Engineer: A methionine at the very tip of the target chain is part of this binding site. The target is an RlmN N-terminal domain-containing protein from a marine sediment metagenome, and the binder is a nanobody, numbered sequentially.

Target: MIIQKEDIKNFTLNELQEEVKNLGVEKYRATQLFDLLYKKGIEDFREMLSLPASFRGLLQENYYINKIELANLSA

Starting binder: DVQLVESGGGLVQPGGSLRLSCAASGDVSGILQAGWYRQAPGKQRELVATIFSGGSTNYADSVKGRFTISRDNAKNTVYLQMNSLRPEDTAVYYCNARVRISGGTREDYWGQGTLVTVSS

Modelled complex:
Amino acid sequence: MIIQKEDIKNFTLNELQEEVKNLGVEKYRATQLFDLLYKKGIEDFREMLSLPASFRGLLQENYYINKIELANLSA
Amino acid sequence: DVQLVESGGGLVQPGGSLRLSCAASGDVSGILQAGWYRQAPGKQRELVATIFSGGSTNYADSVKGRFTISRDNAKNTVYLQMNSLRPEDTAVYYCNARVRISGGTREDYWGQGTLVTVSS
Repeated sequence: MIIQKEDIKNFTLNELQEEVKNLGVEKYRATQLFDLLYKKGIEDFREMLSLPASFRGLLQENYYINKIELANLSA
Repeated sequence: DVQLVESGGGLVQPGGSLRLSCAASGDVSGILQAGWYRQAPGKQRELVATIFSGGSTNYADSVKGRFTISRDNAKNTVYLQMNSLRPEDTAVYYCNARVRISGGTREDYWGQGTLVTVSS
């Protein structure tokens, strides 16, 4: 069964808390991840060094971070 | 729509093994998560195992070390290998797939279930 990566930014904080529980990770790690994404603006899981390496690995394997792409100005 | 069909259930003695299969068909391109749930008579449906896009897995504490979730992408199938079965594992086992549909809503699809009976 092919399972697609999901954009980590699709989750509210509450949804992210449930998602990390489904990954087998403590609920408070969702708040840490949320702050790194939105308060610190980190766009690469590998740069989230305050998170355990095991959790960064899970994130890297199963999700991606959607980045704002510059639109073509010629439009 | 996604259709899920479970198979592999049956009657087994305690300590025995079974392998459940869940074949997916239809619009399978949008699946974001798959897993196994079970429901014993008079109880609520409970999570047994989950598998994620990169192959990460999680298990209920009651089945850790005895059950293994896996997948075969070529067959659009998810498996549950159940070893060291106990009478308390007796339940109807359901396959689940979660899909993010247009508008951002997550939708769950379920199979009909397959009965596992563990009886001494």

Analyst: That residue, Met1, lies against the binder's Ile31 in CDR1 and Val78 in the framework. All structures and binding effects here come from computer prediction, with none measured in a laboratory.

Engineer: The first step mutates the binder with Ser53Ala and Thr105Asp. What happens?

Analyst: Predicted affinity rises, making this the working design. In CDR2, Ala53 gives up serine's hydrogen bond to the target's Asn62 backbone and its contact with Gln4, but still rests against Ile3 and Lys5. Binder position 105 has no stable contact either way, and neither mutation can be credited alone.

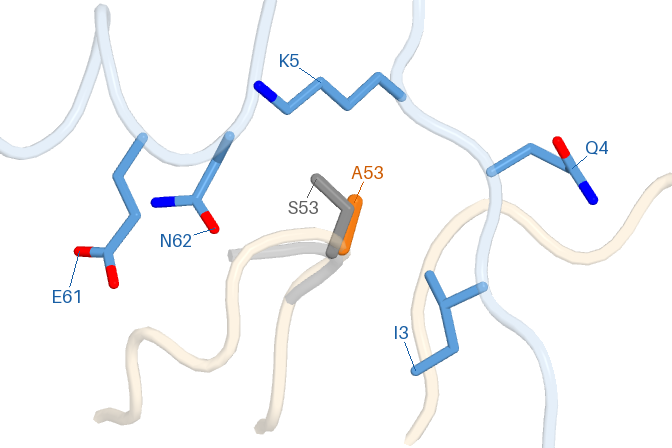
Ser53Ala, with the old side chain gray, the new one orange, and target residues including Ile3, Lys5 and Asn62 blue. Each close-up shows one of several predicted models, with close polar atoms joined by dashes; only those that persist from model to model count as bonds in the text.

Engineer: What about adding Leu32Thr, Phe52Tyr and Arg100Gln?

Analyst: The trio comes out ahead in the prediction and is kept. Thr32 adds a hydrogen bond to the target's Glu6, which leucine only touched. Tyr52 keeps target Leu23 and Asn62 but leaves Asn22. In CDR3, Gln100 trades arginine's salt bridge with Glu6 for hydrogen bonds to the target's Asn10 and Asp7 backbone, a polar stretch that may suit an amide.

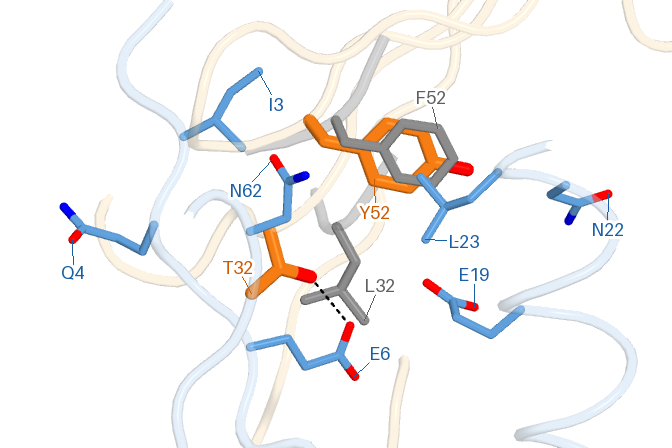
Phe52Tyr and Leu32Thr, with target Glu6, Asn22, Leu23 and Asn62.

Engineer: And Ile31Phe, Gly55Asp and Arg106Ser?

Analyst: They are computed to be strongly unfavorable and are dropped. Ile31 lay against target Met1, Gly55 grazed Asn62, and Arg106 formed salt bridges with target Glu6 and Glu15. The variant cannot be placed reliably, so its contacts are unknown.

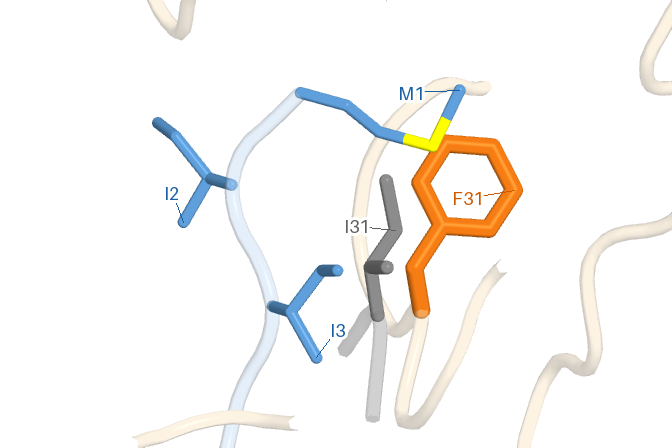
Ile31Phe, with target Met1, Ile2 and Ile3.

Engineer: How does Ser102Gly fare?

Analyst: Predicted affinity increases, and it joins the working design. Neither residue holds the target steadily. Elsewhere, Gln100 gains a hydrogen bond to target Tyr64, while the Ala53 backbone loses one to Asn62. Glycine's flexibility may help CDR3 settle.

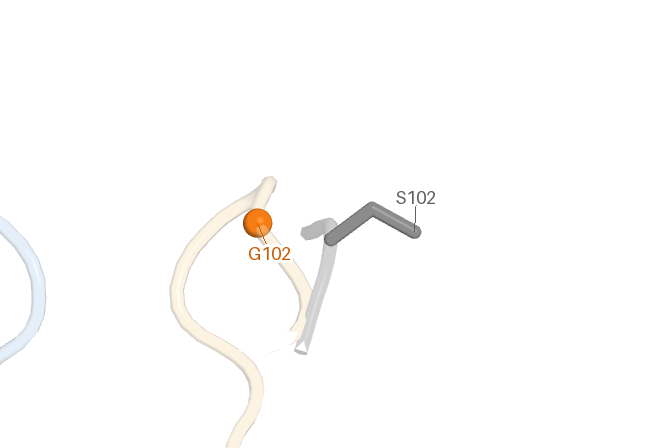
Ser102Gly, with no target residue near enough to draw.

Engineer: What does the reversal Tyr52Phe do?

Analyst: It is predicted to weaken binding, so tyrosine stays. Phenylalanine touches target Asn22 as well as Leu23 and Asn62, but the binder's Gln100 loses its hydrogen bonds to Asp7, Asn10 and Tyr64. The cost may therefore be indirect.

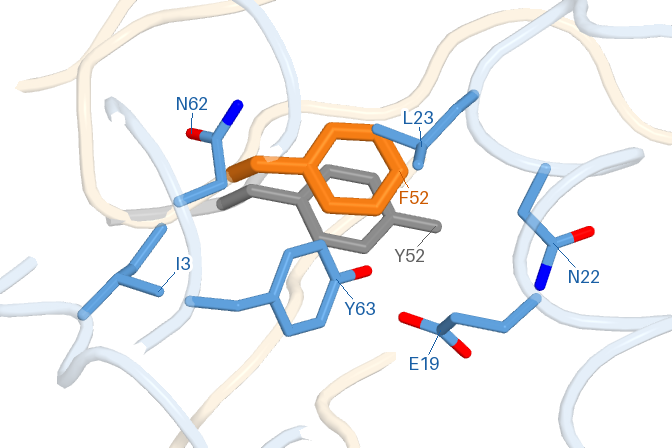
Tyr52Phe, with target Asn22, Leu23 and Asn62.

Engineer: Suppose Gly30Asn comes with Ser56Ile?

Analyst: That pair comes out behind in the prediction and is set aside. Binder position 30 makes no lasting contact in either form. Ile56 leans on target Leu58 and Glu61, which perhaps fails to repay the loss of serine's hydrogen bond to Asn62.

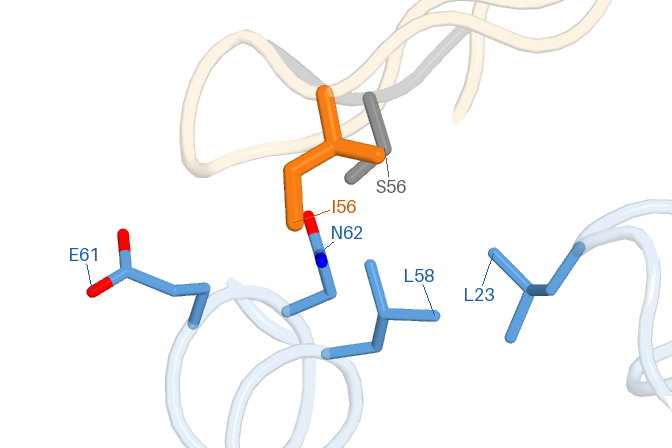
Ser56Ile, with target Leu58, Glu61 and Asn62.

Engineer: And Ala53His alone?

Analyst: Predicted affinity is essentially unchanged, so alanine remains. Histidine covers the same target residues, Ile3, Gln4 and Lys5, and adds a hydrogen bond to the Ile3 backbone. There seems to be room for a ring, but no clear reward.

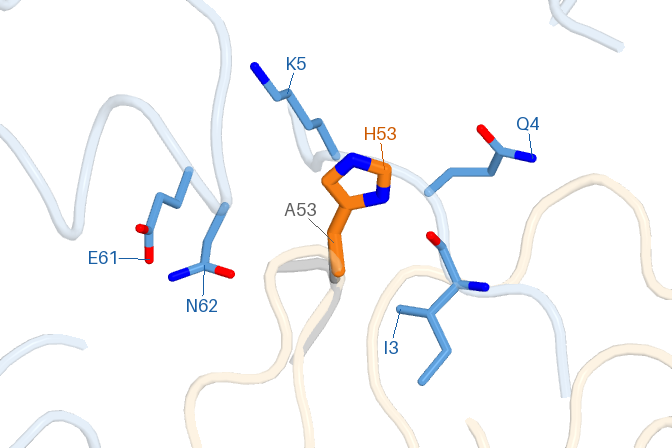
Ala53His, with target Ile3, Gln4 and Lys5.

Engineer: The next step combines Ser29Asn, Tyr52Trp and Gly54Arg.

Analyst: Predicted affinity falls sharply, and the working design stands. Asn29 loses a faint contact with target Gln4, while Trp52 adds contact with Asn22 and a hydrogen bond to Tyr63. Arg54 rests on target Glu61 but loses glycine's backbone hydrogen bond to it. CDR2 may need glycine's freedom there, though this step doesn't isolate that.

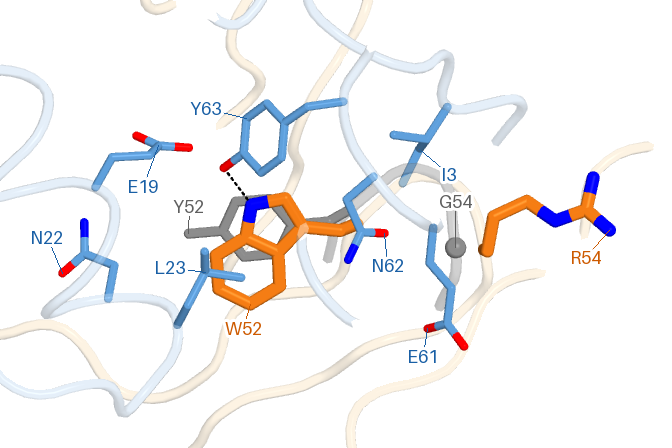
Tyr52Trp and Gly54Arg, with target Asn22, Glu61, Asn62 and Tyr63.

Engineer: What of Thr32Arg with Ser56Val?

Analyst: They are predicted to weaken binding greatly, and neither is kept. Arg32 swaps threonine's hydrogen bond to target Glu6 for bonds to Gln4 and the Lys5 backbone, and the binder's Gln100 loses its hold on Glu6. Val56 touches target Leu23 instead of bonding to Asn62. Arginine's bulk or serine's missing hydroxyl could be responsible.

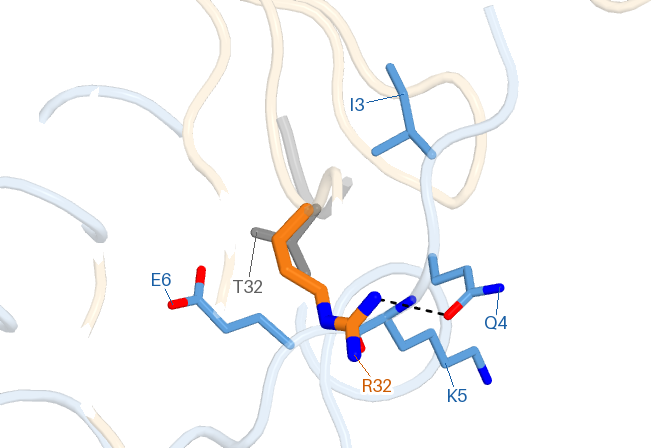
Thr32Arg, with target Gln4, Lys5 and Glu6.

Engineer: And Thr32Ser by itself?

Analyst: It comes out far behind in the prediction, so threonine stays. Both residues touch target Glu6 and hydrogen-bond to it, so the contacts don't explain the gap. Threonine's extra methyl group may fill space or steady the loop.

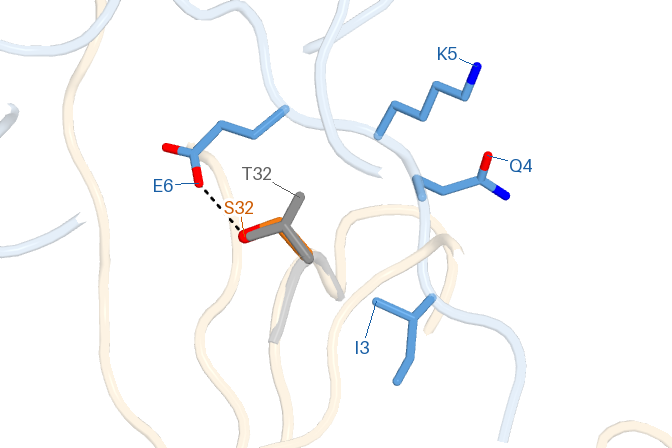
Thr32Ser, with target Gln4, Lys5 and Glu6.

Engineer: How about Thr32Val with Tyr52Leu?

Analyst: The pair is computed to be favorable and enters the working design. Val32 loses the hydrogen bond but fits against target Gln4 and Glu6. Leu52 keeps target Asn62 and releases Leu23, and the binder's Gln33 loses its bond to Glu19. Valine shares threonine's branched shape, suggesting that shape matters more than the hydroxyl, although Leu52 may account for the gain.

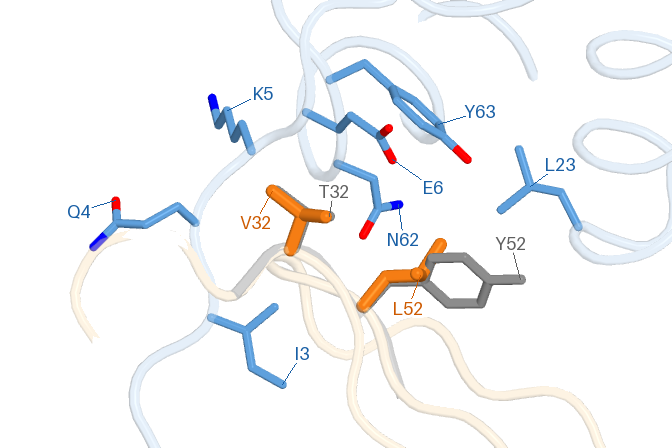
Tyr52Leu and Thr32Val, with target Gln4, Glu6, Leu23 and Asn62.

Engineer: What follows from Gln100Arg and Arg106Leu?

Analyst: Predicted affinity decreases steeply, and both are discarded. Arg100 forms a salt bridge with target Glu6 but gives up glutamine's hydrogen bonds. Leu106 has no steady contact, where arginine paired with target Glu6 and Glu15 and lay against Asn10 and Phe11. Moving the positive charge apparently cannot replace that network.

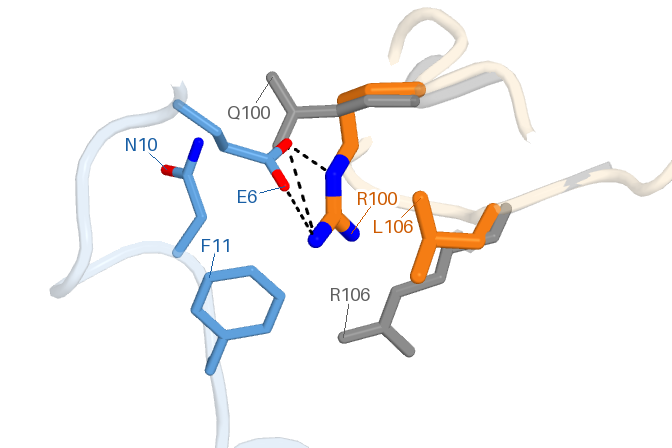
Gln100Arg and Arg106Leu, with the old binder overlaid on the new pose beside target Glu6, Asn10 and Phe11.

Engineer: And Ile31Thr with Gly55Asp?

Analyst: This step is computed to be very unfavorable and is not kept. Thr31 preserves the backbone hydrogen bond to target Gln4 but loses Met1, as does the binder's Ala24. Asp55, like glycine, only brushes target Asn62. Lost hydrophobic cover for the methionine is a plausible cause, but aspartate may contribute.

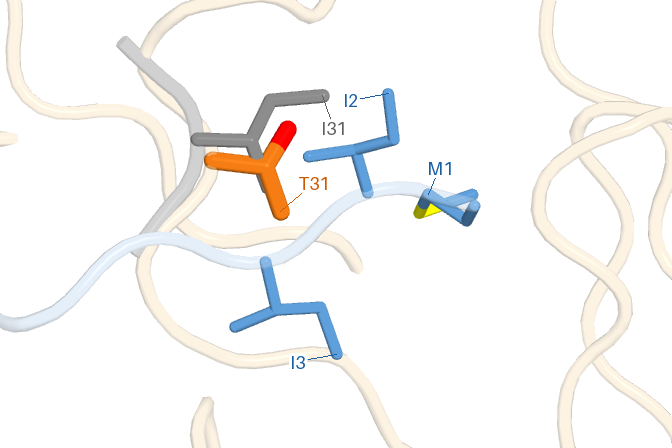
Ile31Thr, with target Met1, Ile2 and Ile3.

Engineer: Now take Asn58Ser, Gln100Trp and Arg106Ile.

Analyst: Predicted affinity falls a long way, so none carries forward. Ser58 still touches target Asn22, now bonding to its backbone. Trp100 has no stable contact, and Ile106 merely grazes target Glu6 and Asn10. The polar bonds from both CDR3 positions vanish, suggesting that hydrophobic side chains suit this patch poorly.

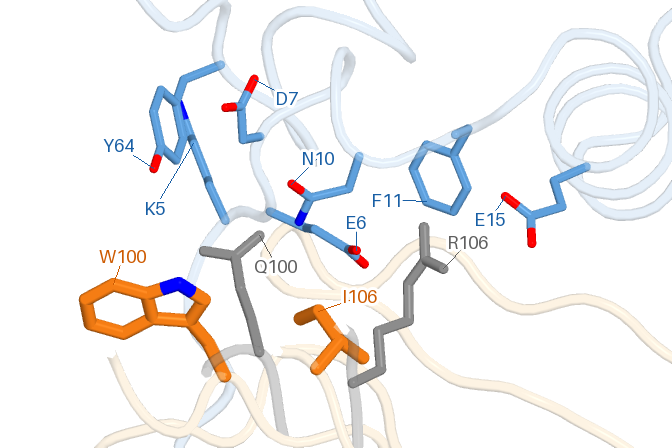
Arg106Ile and Gln100Trp, with target Glu6, Asp7, Asn10, Glu15 and Tyr64.

Engineer: What do Arg98Asn and Arg106Gln give?

Analyst: A large decrease in predicted affinity, leaving the working design unchanged. Arg98 only skimmed target Glu19, whereas Arg106 held Glu6 and Glu15. No dependable pose emerges, but removing positive charges that face acidic residues is a likely cost.

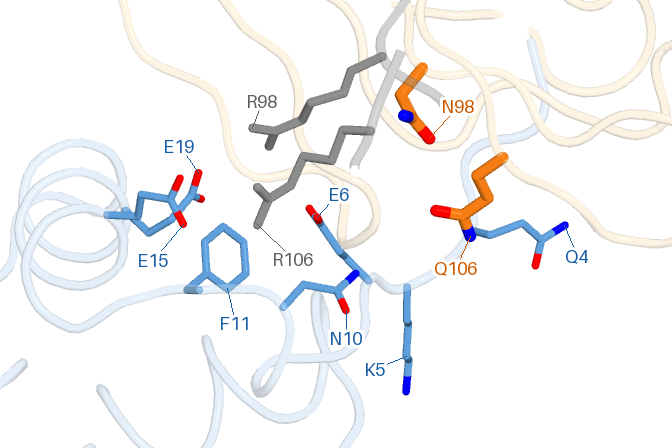
Arg106Gln and Arg98Asn, overlaid on the earlier design's pose beside target Glu6, Glu15 and Glu19.

Engineer: And Gly55Leu with Ser56Gly?

Analyst: They come out far behind in the prediction and are dropped. Leu55 scarcely reaches the target, much like glycine, and Gly56 bonds to target Asn62 through its backbone in place of serine's bond. The binder's Arg106 also stops resting against Asn10. Shifting the glycine may distort CDR2, though these small contact changes leave the cause unclear.

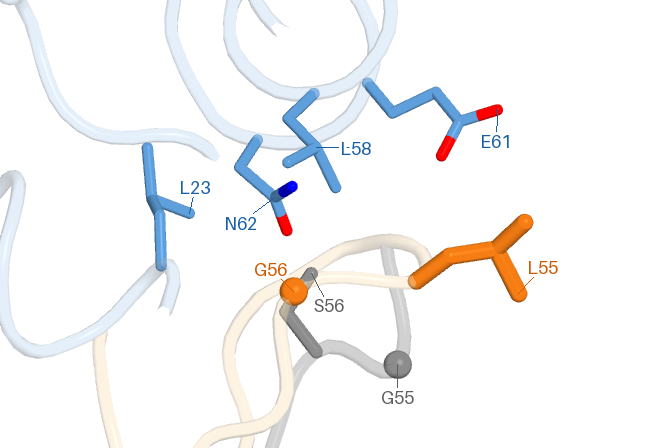
Ser56Gly and Gly55Leu, with target Leu58, Glu61 and Asn62.

Engineer: Which design is best overall?

Analyst: The one carrying Leu32Val, Phe52Leu, Ser53Ala, Arg100Gln, Ser102Gly and Thr105Asp. Its predicted affinity is far above the starting design's, and its interface is modelled with confidence.

Final binder: DVQLVESGGGLVQPGGSLRLSCAASGDVSGIVQAGWYRQAPGKQRELVATILAGGSTNYADSVKGRFTISRDNAKNTVYLQMNSLRPEDTAVYYCNARVQIGGGDREDYWGQGTLVTVSS

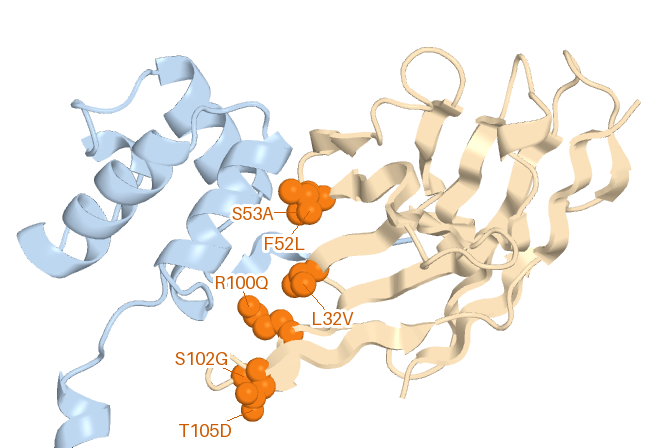
The final complex, target pale blue and binder pale orange, with side chains that differ from the start as orange spheres.

Engineer: So what does this target want from a binder?

Analyst: The predictions favor hydrophobic cover for target Met1 from the binder's Ala24, Ile31 and Val78, with backbone hydrogen bonds from Asp72 and Thr77. At binder position 32, they favor a compact, branched side chain such as valine against target Gln4 and Glu6.

In CDR3, they favor Arg106 pairing with target Glu6 and Glu15, Gln100 bonding to target Asp7, Asn10 and Tyr64, and glycine at 102. In CDR2, the preferred arrangement sets Leu52, Gly54 and the hydroxyl-bearing Ser56 around target Asn62, while position 53 accepts alanine or histidine.

They argue against serine at binder position 32, and against replacing Ile31, Gly54, Gly55, Ser56 or Arg106, although those replacements all come alongside other mutations, so their individual costs remain inferred.